Interviewer: What surface does this nanobody cover on the molybdenum transport protein ModE?

The target sequence: MKTTARNQFTGTIEAIQTGATNDEVIIDIGHGLEIVAGITQGSTRRLDLSVGQEVIALIKAPWIILAEDTDEYEFSTRNQFSTTVSAVKTGAVNSEIFVKTEEGIELVAIVTNESVENLDLKEGQKVKALFKAPHVILGVKKA

The starting nanobody: EVQLVESGGGVVQPGGSLRLSCVASRIRVRFYNMAWYRQTPGNQRDWLATIFSLGHTSYADSVKGRFTVSRDNAKNTVYLQMNSLRPEDTALYYCRDLILNYWGQGTLVTVSS

Folding the sequences together gives this model.
């Protein structure tokens, strides 16, 4: 599917953890990796989400945080990937940072050029990619 | 610093079984996604199996039905039960924490007659 979200993954719902007002939907994206989406219970019901269902997960590139891959902090985001920078595409104000997991899953982040300099982002660098469960948009095919 | 220590490797005949162990320190395995990989000389590490913090599991097609990943939270240990072993399963086997990206040192499995 074509969208302005630079990150799209096809996956299968592995679990749905019901909360008081929101649900966490666990999506198996293959290669032993998963994405967690946080959605309202109303959306879960409207989309009729169930375990075993195929979905797409959309994440906008500016909503991915790239952090130094150090032992100093643990992060609260449900989505965390250890990655290596595979490409840096510099724009006028922002840069596109392509990162890849050990298994070959690719993510694209958009960061300011200042952040590129501050983190010294370059091909081969190890970084942690973080994004929040509520920032994952799920799509299902219409029946 | 987190340490992951694999054990249980050895020499086994084709069709045999082994159980690998990965003992973790300074993290509680129940809160992390733990995975097994293997590597032959000159090749990239291949993902085999993951046990996620919630307890569900995922397997590579090459090992599905023959290998089982599990854990014992009280012993802070992740296991890989390997059945119906084949010569192509000969490799160095690694355990990994997918969140913090720690790797063990590996344990060697040799499947030969």

Designer: A patch of strands and loops rich in acidic side chains. Numbering runs sequentially along each chain, not by an antibody scheme. All structures and binding effects here are computed predictions, not measurements.

Interviewer: The first candidate swaps binder Ser58 to Thr and Ile99 to Arg. Ser58 grazes target Asp28 and Gly32, while Ile99's backbone hydrogen-bonds to target Lys128. What happens?

Designer: Predicted affinity falls sharply, with no reliable placement of the binder. Arginine near a lysine could be repelled, but neither swap is tested alone.

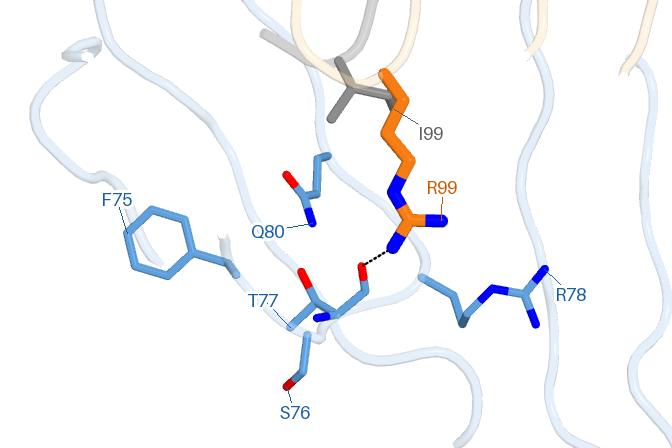
Binder Ile99 to Arg near target Arg78 and Gln80, with the old side chain gray, the new orange and target residues blue. Only one of the repeated predictions is pictured each time, with dashes for its possible hydrogen bonds; the discussion ignores those that don't recur across predictions.

Interviewer: Back on the starting binder, what about Tyr32 to Arg, Asn33 to Arg and Arg96 to Ser? Tyr32 hydrogen-bonds to target Glu74, Asn33 brushes target Glu34, and Arg96 salt-bridges target Glu103.

Designer: Predicted binding is far weaker, and the pose is uncertain. Extra arginines may not make up for removing a well-placed one.

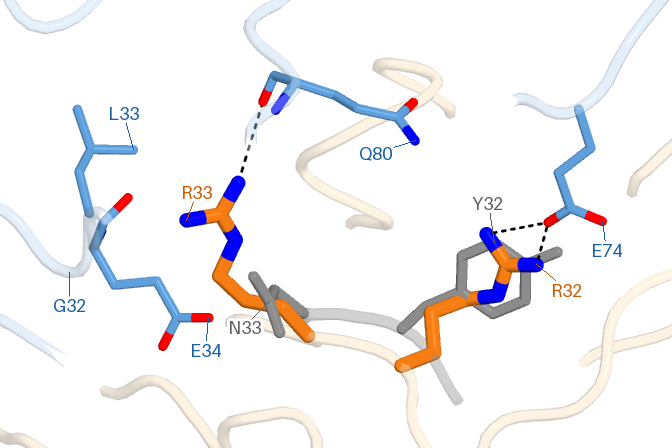
Binder Asn33 to Arg and Tyr32 to Arg, with target Glu34 and Glu74.

Interviewer: And binder Phe52 to Arg with Leu98 to Gln? Phe52, in CDR2, rests on target Gly32, Leu33 and Glu34; Leu98, in CDR3, makes only glancing contacts.

Designer: Predicted affinity rises, making this the current lead. Arg52 salt-bridges target Glu14, Asp28 and Glu34, and Gln98 hydrogen-bonds to the target's His31 backbone, though binder Thr50 and His56 lose hydrogen bonds. Either charge pairing or the backbone bond could explain the gain.

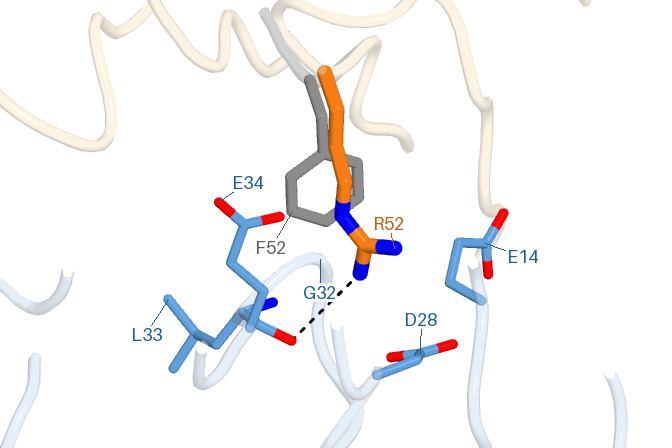
Binder Phe52 to Arg among target Glu14, Asp28 and Glu34.

Interviewer: Suppose that binder takes Arg52 to Tyr, Gln98 to Asn and Tyr102 to Trp. The first two hold those new contacts, and Tyr102 lies against target Asp71, hydrogen-bonding to it.

Designer: Computed binding goes down steeply, and no dependable pose emerges. Tyrosine cannot form salt bridges, asparagine has less reach and tryptophan lacks the hydroxyl, so any might contribute.

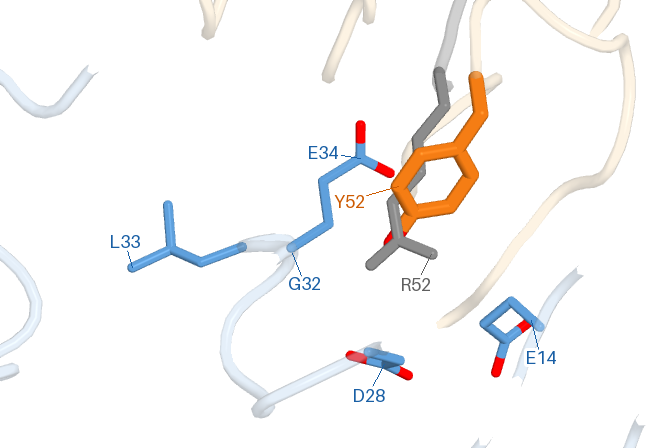
Binder Arg52 to Tyr beside target Glu14, Asp28 and Glu34.

Interviewer: What about Val29 to Arg in the binder's CDR1? The valine has no consistent target contact.

Designer: That is predicted to be harmful. Arg29 salt-bridges target Glu74, but binder Leu100 loses its contact with that glutamate, and binder Asn33 and Gln98 lose hydrogen bonds. The new pair seems to cost more than it brings.

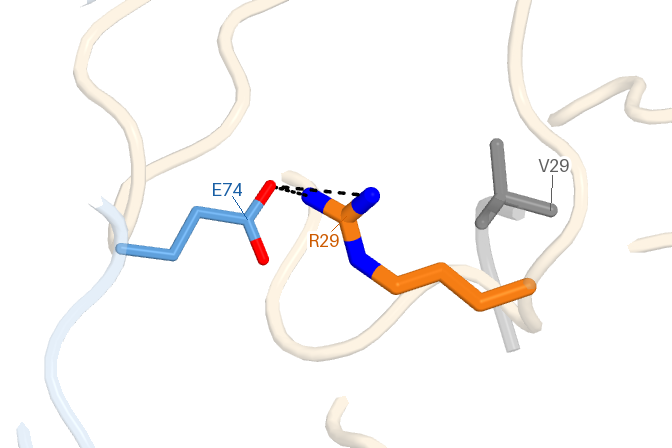
Binder Val29 to Arg near target Glu74, with the old binder laid onto the new pose.

Interviewer: Binder Leu54 leans on target Gln17. How does Leu54 to His fare?

Designer: It is predicted to be harmless, without a clear gain, so the current lead stays. His54 rests against target Ile26 instead, and binder Arg52 packs less against target Asp28. It looks like a roughly even trade.

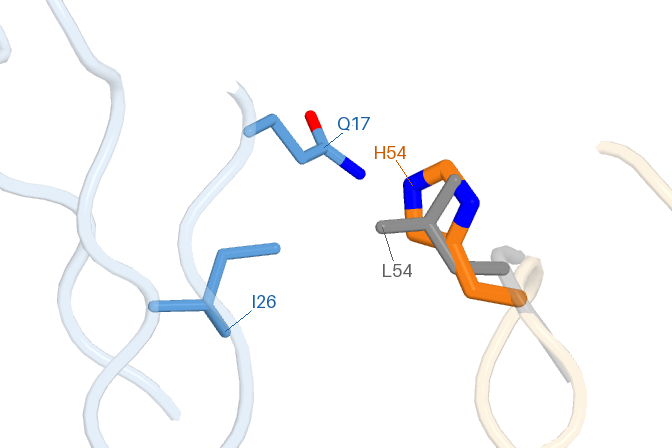
Binder Leu54 to His, with target Gln17 and Ile26.

Interviewer: Now take binder Tyr32 to Pro, Arg96 to His and Leu100 to Ile. Tyr32 and Leu100 both meet target Glu74, and Arg96 pairs with target Glu103.

Designer: Predicted affinity falls a long way, leaving the binder's position uncertain. Proline cannot donate tyrosine's hydrogen bond, and histidine is shorter than arginine and mostly neutral, though the causes cannot be separated.

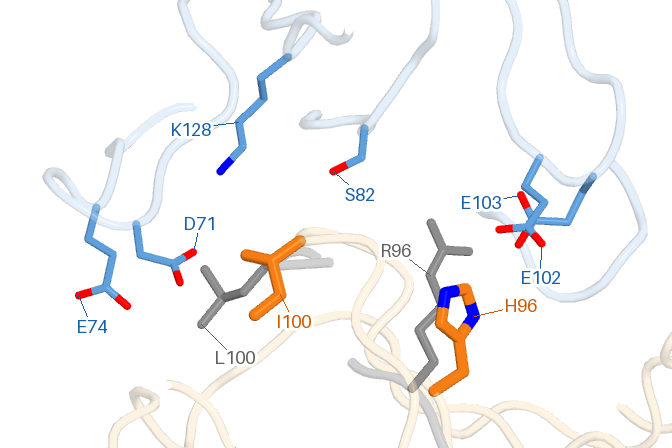
Binder Leu100 to Ile and Arg96 to His, with target Glu74 and Glu103.

Interviewer: In the binder's CDR3, Asn101 sits against target Ser82. What does Asn101 to Asp do?

Designer: Predicted binding is stronger, and this becomes the current lead. Asp101 keeps the Ser82 contact and salt-bridges target Lys126. With shape almost unchanged, that pairing probably outweighs repulsion from nearby target Asp69.

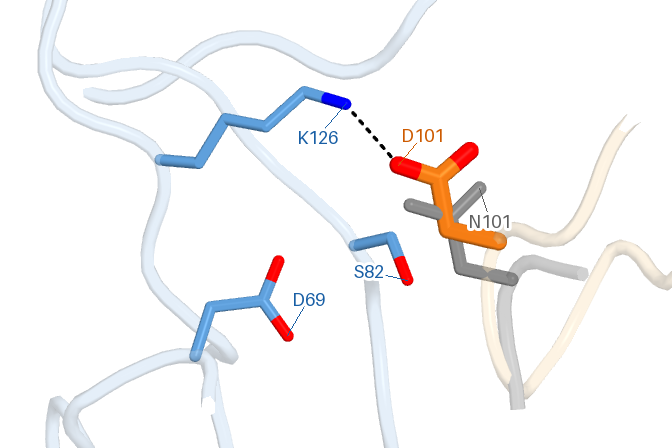
Binder Asn101 to Asp among target Asp69, Ser82 and Lys126.

Interviewer: Another candidate combines binder Thr50 to Ile, Arg52 to Phe and Leu54 to Arg. Thr50 covers target Gly32, Arg52 bridges the acidic cluster, and Leu54 now only skims target Gln17 and Ile26.

Designer: Computed binding goes up, and all three carry forward into the current lead. Ile50 still covers Gly32, Phe52 lies against target Glu34, and Arg54 salt-bridges Glu34 while resting on Ile26. Binder Gln98 now bonds to the target's Gly32 backbone, giving up its bonds to His31 and Glu103. The positive charge may sit better at 54, but no swap earns individual credit.

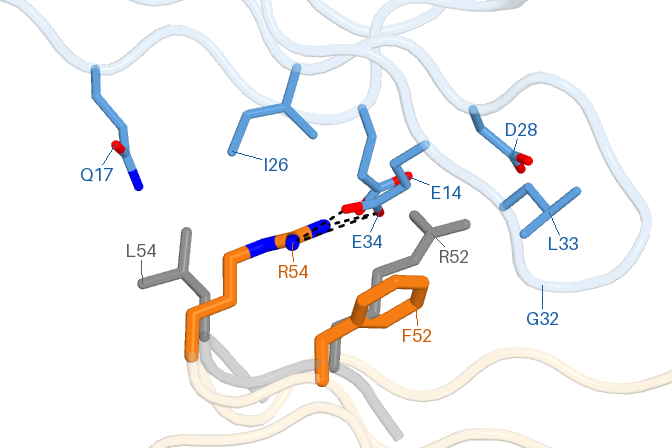
Binder Arg52 to Phe and Leu54 to Arg, with target Ile26 and Glu34.

Interviewer: What of binder Ile50 to Thr, Leu100 to Phe and Asp101 to Asn? They currently meet target Gly32, Glu74 and Lys126, respectively.

Designer: The combination is predicted to be harmful. Thr50 hydrogen-bonds to the Gly32 backbone, Phe100 shifts to target Asp71, and Asn101 hydrogen-bonds to target Asp69. However, the Lys126 salt bridge goes, as do binder Arg96's bridge to target Glu103 and binder Ile99's bond to target Lys128. Loosening CDR3 plausibly explains it.

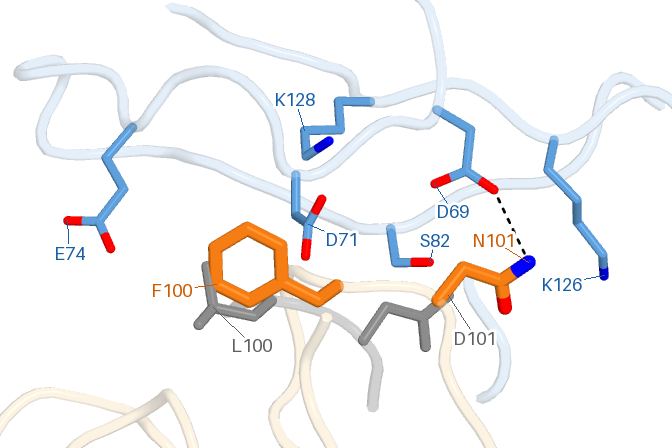
Binder Asp101 to Asn and Leu100 to Phe, with target Asp69, Asp71, Glu74 and Lys126.

Interviewer: Consider binder Ile50 to Glu, Arg54 to Trp and Tyr102 to Arg. Ile50 touches target Gly32, Arg54 meets target Ile26 and Glu34, and Tyr102 bonds to target Asp71.

Designer: Predicted binding is much weaker, without a trustworthy pose. Adding an acid and removing an arginine in CDR2 probably suits this acidic region poorly, though the swap at 102 may also matter.

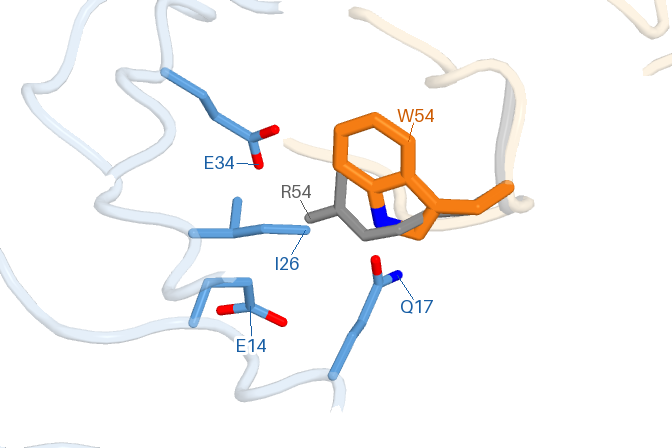
Binder Arg54 to Trp near target Ile26 and Glu34, with the variant laid onto the earlier design's pose.

Interviewer: And binder Asp101 to Val alone, where the aspartate touches target Ser82 and pairs with Lys126?

Designer: Predicted affinity falls drastically, and the binder finds no convincing position. Lost charge may be only part of it, since neutral asparagine gives a defined pose here. A branched, nonpolar side chain probably fits these polar neighbors badly.

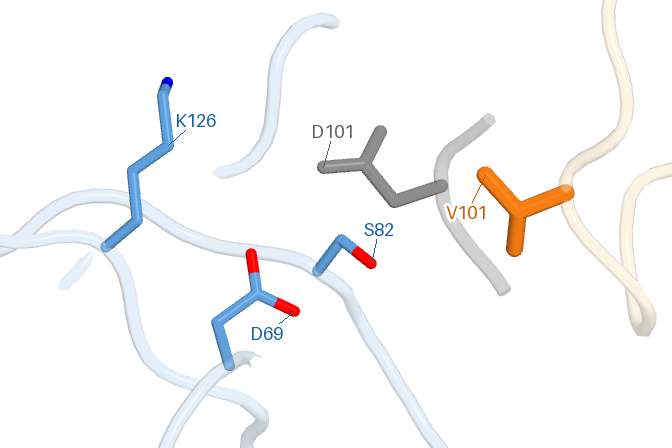
Binder Asp101 to Val, with target Asp69, Ser82 and Lys126.

Interviewer: How about binder Phe52 to His, Arg54 to Asn and His56 to Trp? The first two engage target Glu34, and His56 hydrogen-bonds to target Glu14.

Designer: Computed binding goes down a great deal. His52 hydrogen-bonds to both glutamates, but Asn54 hardly reaches the target, and Trp56 lies against target Glu14 and Ala15 without a hydrogen bond. The new neutral bonds may be poor substitutes for Arg54's salt bridge.

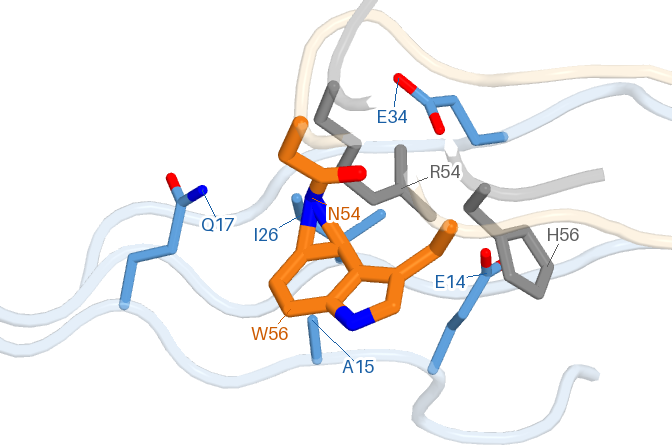
Binder Arg54 to Asn and His56 to Trp, with target Glu14, Ala15, Ile26 and Glu34.

Interviewer: What follows from binder Tyr32 to Phe and Arg96 to Phe, at the residues bonded to target Glu74 and Glu103?

Designer: Together they are predicted to be very harmful, and the pose is unresolved. Phenylalanine offers neither hydroxyl nor charge, so both glutamates would presumably lose a partner.

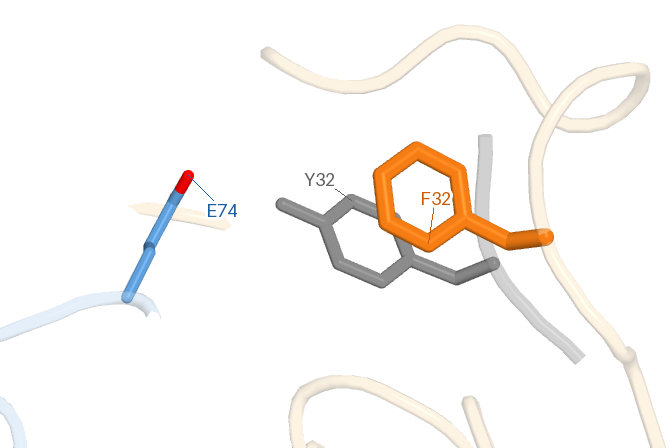
Binder Tyr32 to Phe beside target Glu74.

Interviewer: And binder Ile50 to Leu, Phe52 to Ile and Tyr102 to Lys? These touch target Gly32, Glu34 and Asp71, respectively.

Designer: Predicted binding is far weaker, with no reliable arrangement to inspect. Lysine could in principle pair with Asp71, but losing the flat aromatic rings may spoil the fit.

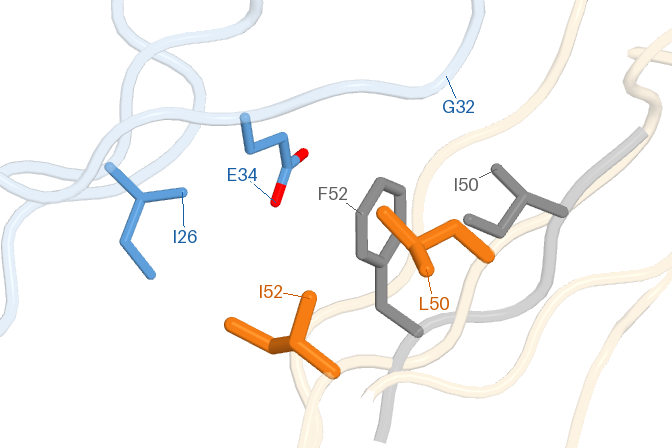
Binder Phe52 to Ile and Ile50 to Leu, with target Ile26, Gly32 and Glu34.

Interviewer: Which candidate is best overall?

Designer: The one carrying Thr50 to Ile, Leu54 to Arg, Leu98 to Gln and Asn101 to Asp, with the original Phe52 restored. Its predicted binding is far stronger than the starting nanobody's, and its modelled interface is confident.

Its sequence: EVQLVESGGGVVQPGGSLRLSCVASRIRVRFYNMAWYRQTPGNQRDWLAIIFSRGHTSYADSVKGRFTVSRDNAKNTVYLQMNSLRPEDTALYYCRDQILDYWGQGTLVTVSS

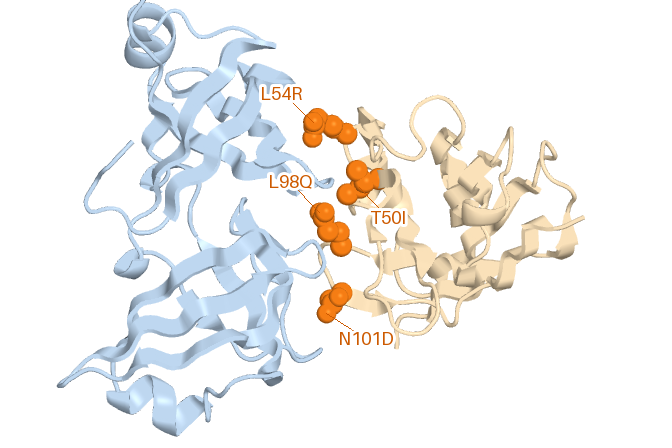
The final complex, with the target pale blue, the binder pale orange and side chains that differ from the start as orange spheres.

Interviewer: So what does this target want from a binder?

Designer: The predictions favor charges matched to particular partners: binder Arg54 with target Glu34, Arg96 with Glu103, framework Arg45 with Glu102, and, best supported by single swaps, Asp101 with Lys126. They favor hydrogen-bond donors facing acids, with binder Tyr32, Tyr37, His56 and Tyr102 meeting target Glu74, Glu103, Glu14 and Asp71. Binder Trp47, Ile50 and Phe52 cover the target's stretch from His31 to Glu34, Gln98 bonds to its backbone, and Ile99 and Leu100 hold target Lys128 and Glu74.

The predictions argue against valine at binder position 101 and against adding arginine merely because the surface is acidic, as at 29. Replacing binder Tyr32, Arg96 or Tyr102 also looks risky, although those swaps only ever appear alongside others.